Mutational analysis of a minibinder against a histidine kinase domain

The binder covers a largely helical surface on the dimerisation/phosphoacceptor domain of a signal transduction histidine kinase from an Acidobacteriota bacterium. Leucine, isoleucine and valine side chains line this surface, with polar and charged residues among them. All structures and binding outcomes described here are computed, not measured.

Target sequence: MDFDFREARNSLHQLNNKIAQILAYAELLQMSLTNEKQKERIKLVIAGALESREITAKLMRDMPKVGPTQEA

Starting binder, 90 residues: QEEEEEYRRARRRFRRLLRYIYEEFEEEEEEEEEFSFEFSSDDLEALKQLLRSIARLVKKLLKSPGGGELLEAVLKVLALAMELYELIKD

In silico complex, binder last:
């Protein structure tokens, strides 16, 4: 078994940071967009990023290596 | 098998995304300077670095054959970042 839980947790933290950056830029873009097709597309990006953040958080919670409840 | 084909497919997709990113950034960046009213060249550069950092994470996970769920999540995030970049470019 080659799965490394330490490496996976580190990757999940990095992924969570990337998702936060996507959300920040996407919200800024949403405020400036005027094209309706583009507004629809940015809404999908934001929704996908929020879903990905929940998936990442769930994966981190399901990993028993993090100790007892480090939500912060 | 299916896992190996999925792995090869992910590698091919990753390579295509990298090439697309490099071609778009190097040529369009010069012409797109006037395009971005509220987004400065610093913001575009940060987004390029974001894409590179996600691509690096994909590359790292491709070396770990046991992380299919995590790889899938990272690939979703990469697709979202690409869509965001396309929208900012437009």
């Amino acid at each position: 078994m080659d799965f490394d839980f330490r490496e996976a947790r580190n990757s999940l933290h990095q992924l969570n940071n990337k998702i936060a950056q996507i959300l920040a830029y996407a919200e800024l873009l949403q405020m400036s967009l005027t094209n309706e097709k583009q507004k629809e597309r940015i809404k999908l990006v934001i929704a996908g990023a929020l879903e990905s953040r929940e998936i990442t958080a769930k994966l981190m919670r399901d990993m028993p290596k993090v100790g007892p409840t480090q939500e912060a | 098998q299916e896992e190996e084909e999925e792995y090869r497919r992910a590698r091919r997709r990753f390579r295509r995304l990298l090439r697309y990113i490099y071609e778009e950034f190097e040529e369009e960046e010069e012409e797109e300077e006037e395009f971005s009213f509220e987004f400065s060249s610093d913001d575009l550069e940060a987004l390029k670095q974001l894409l590179r950092s996600i691509a690096r994470l994909v590359k790292k996970l491709l070396k770990s054959p046991g992380g299919g769920e995590l790889l899938e999540a990272v690939l979703k995030v990469l697709a979202l970042a690409m869509e965001l970049y396309e929208l900012i470019k437009d």

The binder meets the target mainly through its second and third helices. Each step mutates the reference, meaning the best design so far. Mutated positions always belong to the binder, and the residues they contact belong to the target.

The first step is Leu50→Ile, at a second-helix site resting against the target's Lys18 and Gln21. It yields a binder predicted to grip the target about as firmly as the reference. Ile50 keeps only the Gln21 contact, and the binder's Ser53 loses its hydrogen bond to Lys18. The similar size and hydrophobicity of the two isomers may explain the tolerance. The reference is unchanged.

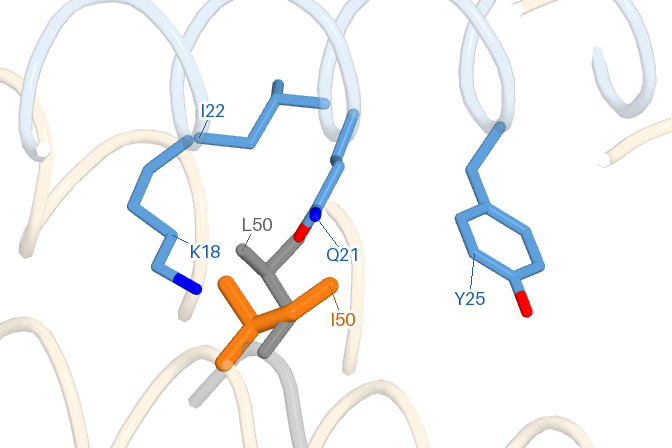
Leu50→Ile beside the target's Lys18, Gln21, Ile22 and Tyr25, with the old side chain gray, the new one orange and target residues blue. Throughout, dashed lines are the polar contacts of just the one model drawn; the text goes by what most predictions agree on, which may be fewer bonds.

Step 2 pairs Ala46→Gly with Leu87→Ala. Ala46 grazes Tyr25, while Leu87, in the third helix, lies against Gln38, Arg41 and Ile42. Against the reference, the computed result is worse. Ala87 makes only a backbone hydrogen bond to Gln38, and the binder's Lys60 stops packing against Glu7. Lost leucine bulk is a plausible cause, although glycine may also loosen the second helix. The pair is dropped.

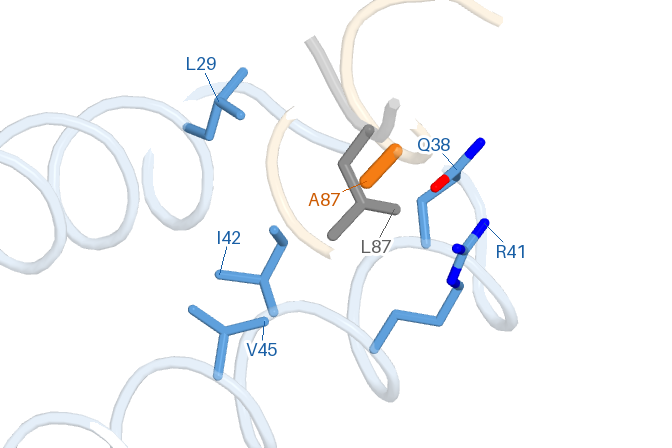
Leu87→Ala with the target's Gln38, Arg41 and Ile42.

Step 3 combines Leu57→Val, Gly67→Ser, Ala81→Met and Leu84→Phe. Leu57 contacts Ser11 and Leu15, the loop residue Gly67 brushes Phe3, Ala81 meets Ile22, and Leu84 sits against Ile22, Tyr25 and Ala26. For this variant, predicted affinity falls sharply. No reliable bound arrangement emerges, and the set is discarded. Enlarging two residues that both face Ile22 may crowd the interface, but no mutation can be blamed individually.

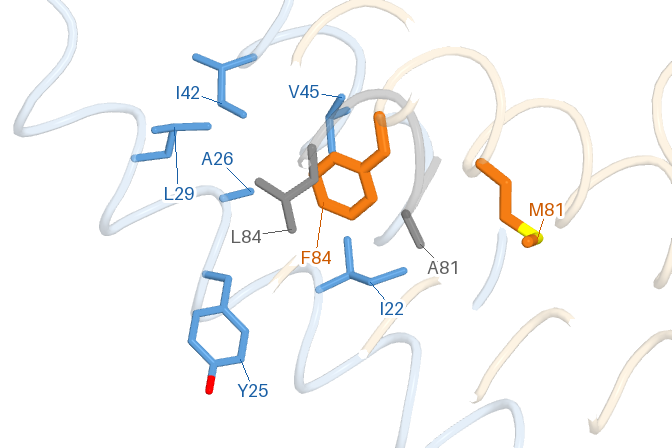
Leu84→Phe and Ala81→Met near the target's Ile22, Tyr25 and Ala26.

Step 4 introduces Phe39→Glu, Leu50→Met, Leu57→Glu and Lys76→Arg. Phe39 reaches from a loop to Tyr25, Leu28 and Leu29, the two leucines line the second helix's contact face, and Lys76 lightly touches Glu51, Ser52 and Ile55. The overall prediction is much poorer binding. The complex cannot be modelled with confidence, possibly because charged glutamates now face target leucines, where shedding water is costly. The reference stands.

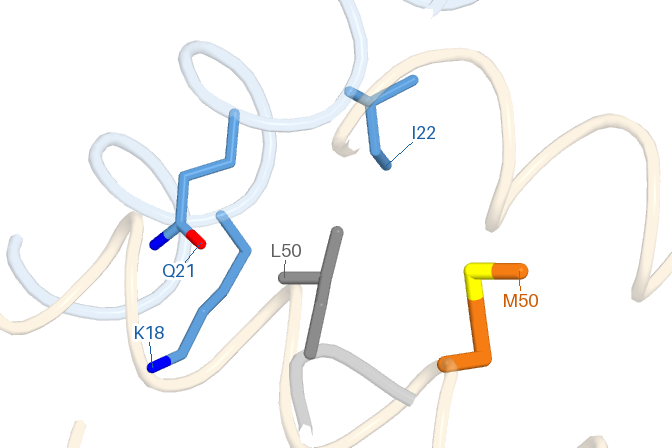
Leu50→Met overlaid on the reference pose, with the target's Lys18, Gln21 and Ile22.

Step 5 makes Gly66→Ala in a loop and Ala73→Asn in the third helix, where the old residues only skim Phe3 and Leu15, respectively. The modelling suggests that the pair makes the binder more potent at binding the target. Asn73 lies against Leu15, Ser52 and Ile55 and hydrogen-bonds to Ser52, including its backbone, and to Thr56. Ala66 has no persistent contact. An amide finding hydroxyl partners is the likelier explanation, though the two mutations are not tested apart. Both enter the reference.

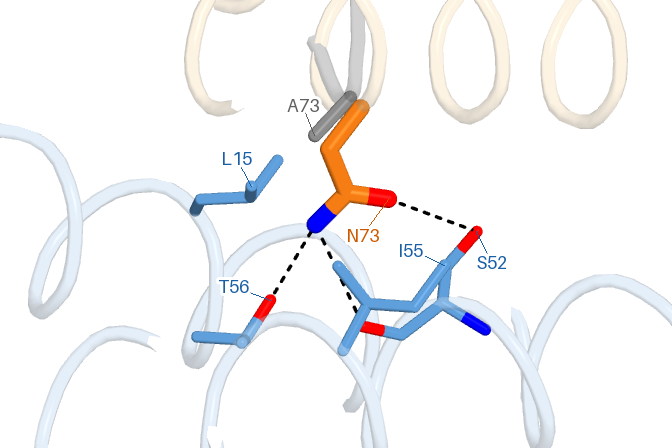
Ala73→Asn with the target's Leu15, Ser52, Ile55 and Thr56.

Step 6 applies Asp43→Ala and Leu84→His. Both original residues contact Tyr25, and Leu84 also covers Ile22 and Ala26. With these mutations, the binder is expected to end up binding far worse. Its placement becomes uncertain. A polar histidine ring probably suits this hydrophobic patch poorly, although removing Asp43 may contribute. Neither is kept.

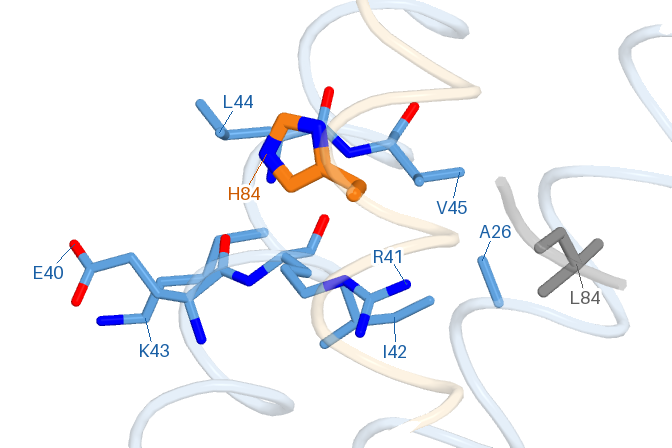
Leu84→His superposed on the reference pose, near the target's Ala26, Ile42 and Val45.

Step 7 consists of Leu47→Ala and Leu80→Val. Leu47 leans on Tyr25, and Leu80 spans Val45, Gly48 and Ala49. The result is a binder with a weaker predicted grip than the reference. Ala47 makes no lasting contact, Val80 no longer reaches Ala49, and the binder's Phe39 and Ile88 both lose Leu29. Glycine and alanine leave a shallow hollow in the target helix, which probably takes a leucine's reach to fill, but either truncation could account for the loss. The pair is set aside.

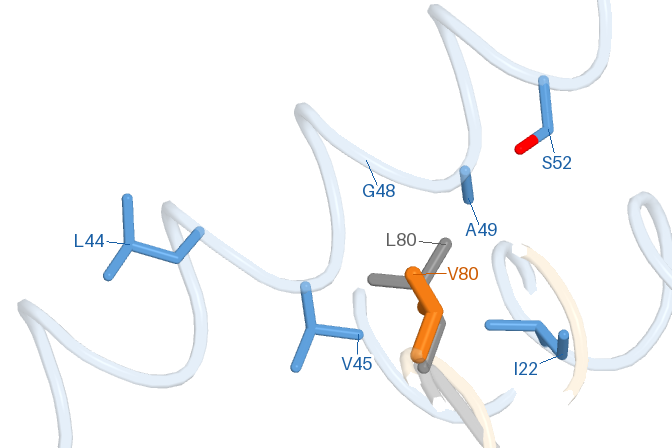
Leu80→Val facing the target's Val45, Gly48 and Ala49.

Step 8 makes Leu47→Phe, at the Tyr25 contact, and Leu87→Gly, at the site facing Gln38, Arg41 and Ile42. Compared with the reference, the variant is computed to be much worse. It has no dependable docked structure and is not retained. As in step 2, shortening residue 87 accompanies a decline, consistent with a need for bulk there, though the larger ring at 47 may also interfere.

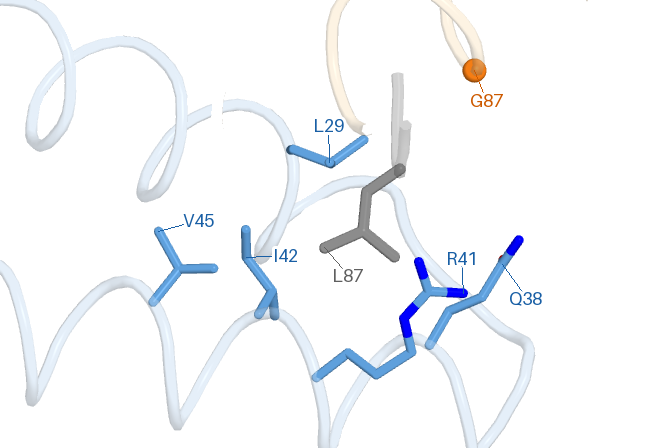
Leu87→Gly placed on the reference pose, with the target's Gln38, Arg41 and Ile42.

Step 9 combines Leu50→Tyr, Ser64→Asn, Val74→Trp and Leu80→Asp. Leu50 adjoins Lys18 and Gln21, Ser64 has no regular partner, Val74 touches Leu15, and Leu80 covers Val45, Gly48 and Ala49. Modelled affinity drops steeply. With no trustworthy complex to inspect, the likely causes are a carboxylate against a nonpolar patch and large rings in spaces held by smaller side chains. The reference remains.

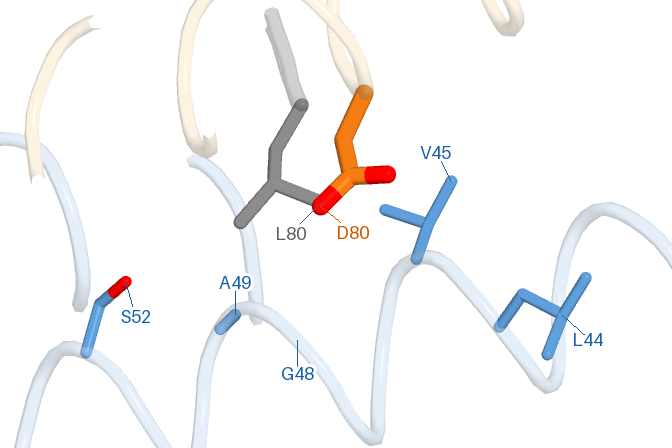
Leu80→Asp overlaid on the reference pose, opposite the target's Val45, Gly48 and Ala49.

Step 10 is Asp90→Gln at the binder's C-terminus, where the aspartate makes only glancing contact with Gln38 and Arg41. The net prediction is improved binding. Gln90 forms a hydrogen bond to Gln38, probably because its longer side chain can both donate and accept. As the only mutation, it earns the credit and joins the reference.

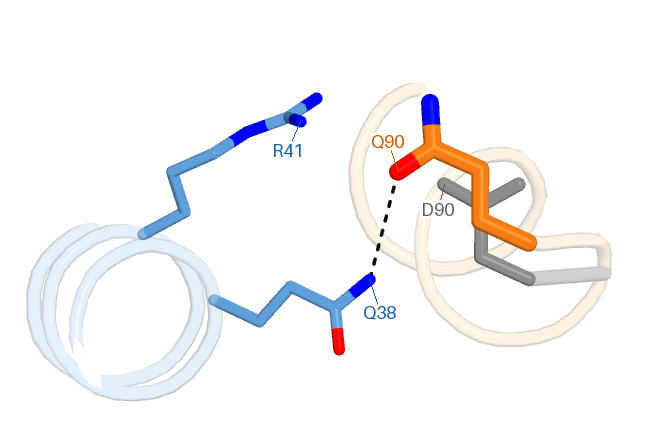
Asp90→Gln beside the target's Gln38 and Arg41.

Step 11 introduces Leu50→Trp, Leu57→Thr, Val74→Ile and Ala81→Ile. In the reference, Leu50 meets Lys18 and Gln21, Leu57 meets Ser11, Gln14 and Leu15, Val74 meets Leu15, and Ala81 meets Ile22. The calculations suggest a far less potent binder. No convincing binding mode is found, and the set is rejected. Three positions gain bulk while residue 57 becomes shorter and more polar, so crowding and lost hydrophobic contact are both possible.

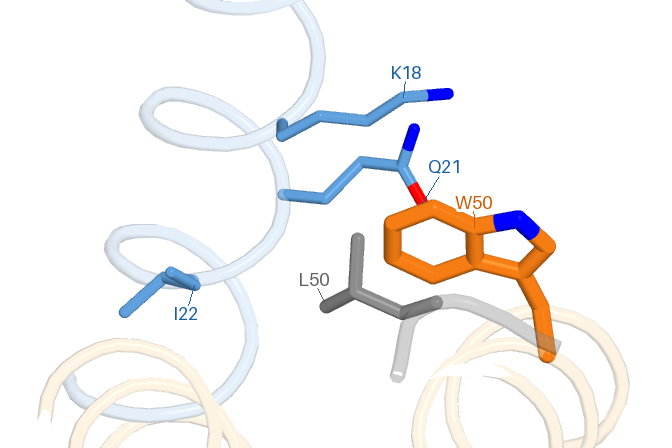
Leu50→Trp superposed on the reference pose, with the target's Lys18, Gln21 and Ile22.

Step 12 groups Phe39→Gln, Leu47→Lys, Lys76→Arg and Ala81→Ile. Phe39 and Leu47 share Tyr25, with Phe39 also covering Leu28 and Leu29. Lys76 grazes Ser52 and Ile55, and Ala81 faces Ile22. This binder is predicted to bind much worse than the reference. Its position on the target is unresolved. Polar replacements probably strip the hydrophobic cover from Tyr25, and enlarging residue 81 again coincides with a large loss. None is carried forward.

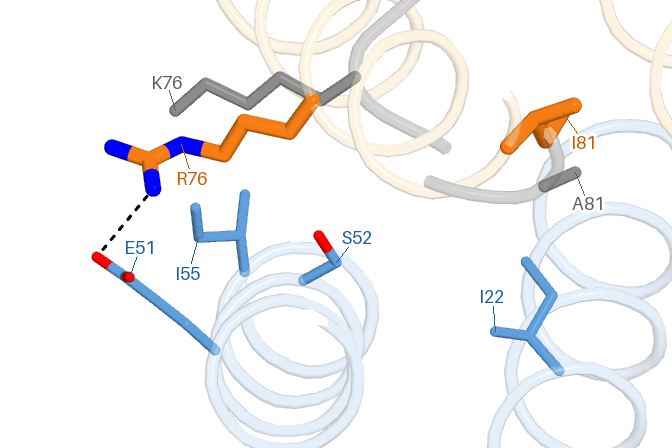
Lys76→Arg and Ala81→Ile with the target's Ile22, Glu51, Ser52 and Ile55.

Step 13 pairs Lys76→Thr, at the light contact with Ser52 and Ile55, with Leu84→Lys, at the patch formed by Ile22, Tyr25 and Ala26. It gives a binder expected to hold the target far less firmly. The model again cannot place it reliably, and the pair is discarded. Burying a charge at 84 is the likelier cause. Phenylalanine, histidine and lysine there all accompany large losses, suggesting that both shape and hydrophobicity matter, though none is tested alone.

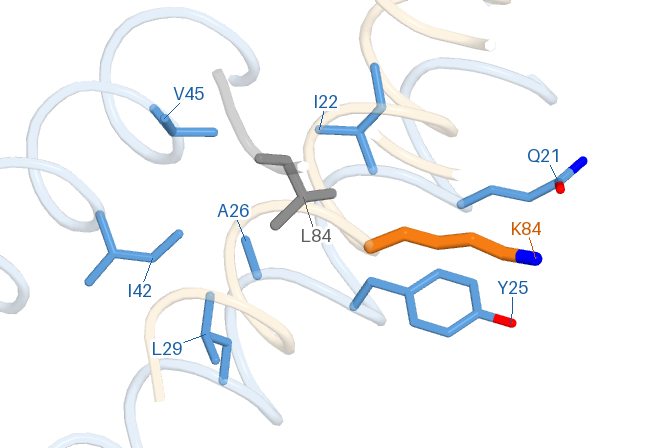
Leu84→Lys placed on the reference pose, among the target's Ile22, Tyr25 and Ala26.

Step 14 combines Leu50→Ile, Leu57→Ile, Leu61→Phe and Pro65→Gly. Leu50 contacts Lys18 and Gln21, and Leu57 contacts Ser11, Gln14 and Leu15, while Leu61 and Pro65 just brush Ser11 and Met1, respectively. Set against the reference, the computed outcome is better. Phe61 spreads across Ala8, Ser11 and Leu12, Ile50 extends its contacts to Ile22 and Tyr25, Ile57 keeps the same partners, and Gly65 has none that persists.

Elsewhere, the binder's Asp43 gains a hydrogen bond to Tyr25, Ile54 reaches Leu15, and Ser64 reaches Phe3. Ser53 loses its hydrogen bond to Lys18, and Asn73 loses its packing and backbone bond with Ser52. Because Leu50→Ile alone was neutral, the gain probably involves the other mutations, perhaps the ring at 61 filling unused space. All four enter the reference.

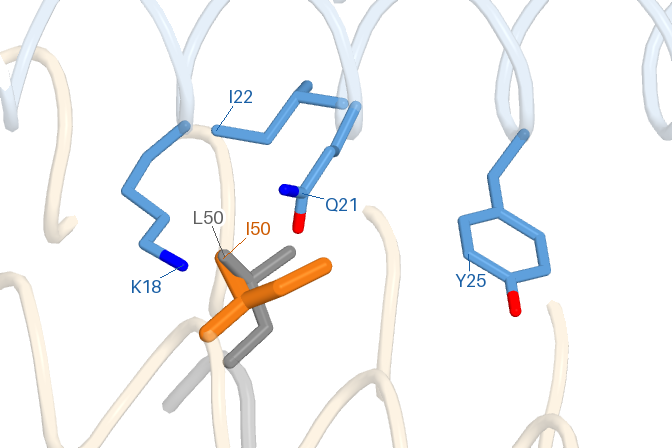
Leu50→Ile against the target's Lys18, Gln21, Ile22 and Tyr25.

Step 15 is Gly67→Pro, at a loop position that now has no consistent target contact. Predicted affinity stays about level. Pro67 and the neighboring Ala66 both touch Phe3, and Asn73 reaches Leu59. These added contacts do not explain the flat result, and the reference keeps its glycine.

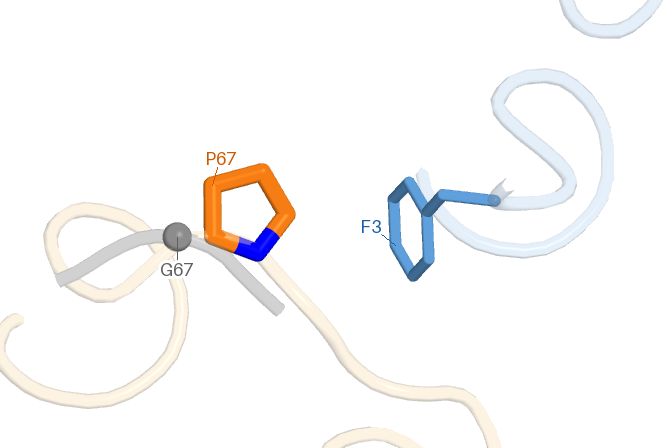
Gly67→Pro next to the target's Phe3.

Step 16 makes Lys60→Arg and Ile88→Val. Lys60 forms a salt bridge with Glu7, and Ile88 rests on Tyr25 and Leu29. On balance, modelled binding is essentially unaffected. Arg60 trades the salt bridge for hydrogen bonds to Ser11 and Gln14, Val88 only skims Leu29, and Ala66 picks up Phe3. Gains and losses may cancel, or both sites may tolerate conservative changes. Neither mutation is adopted.

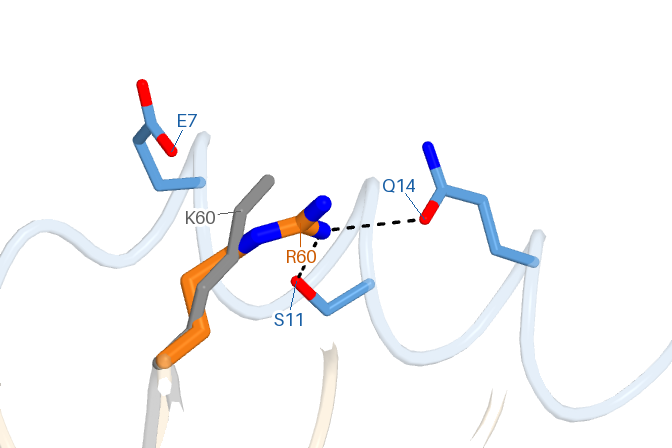
Lys60→Arg with the target's Glu7, Ser11 and Gln14.

The best design overall is the reference from step 14, carrying Leu50→Ile, Leu57→Ile, Leu61→Phe, Pro65→Gly, Gly66→Ala, Ala73→Asn and Asp90→Gln. It is predicted to bind far better than the starting design, and its interface is modelled with confidence.

Final binder: QEEEEEYRRARRRFRRLLRYIYEEFEEEEEEEEEFSFEFSSDDLEALKQILRSIARIVKKFLKSGAGGELLENVLKVLALAMELYELIKQ

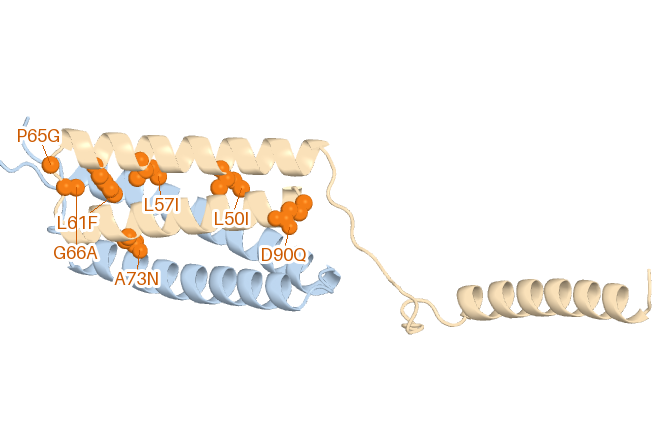
The whole final complex, with the target pale blue, the binder pale orange and side chains that differ from the start as orange spheres.

For this target, the predictions favor a closely fitted hydrophobic face. On the binder's third helix, Leu80 covers the target's Val45, Gly48 and Ala49, Leu84 covers Ile22, Tyr25 and Ala26, and Leu87 reaches Leu29 and Ile42. Small residues, Val74 against Leu15 and Ala81 against Ile22, complete the fit. The binder's Phe39 and Leu47 cover Tyr25, positions 50 and 57 suit leucine or isoleucine, and Phe61 finds room by Ala8 and Leu12.

Polar side chains are favored where they have partners: Asn73 with the target's Ser52 and Thr56, and Gln90 with Gln38. Salt bridges from the binder's Lys60, Glu69, Lys76 and Glu83 to Glu7, Lys58, Glu51 and Arg41, respectively, accompany them, though their individual value is not established. The predictions argue against charged or polar replacements at 39, 47, 57, 80 and 84, shorter side chains at 47, 57, 80 and 87, large rings at 50, 74 and 84, and added bulk at 81. These cautions come from combined mutations, so they apply more securely to the face as a whole than to any single position.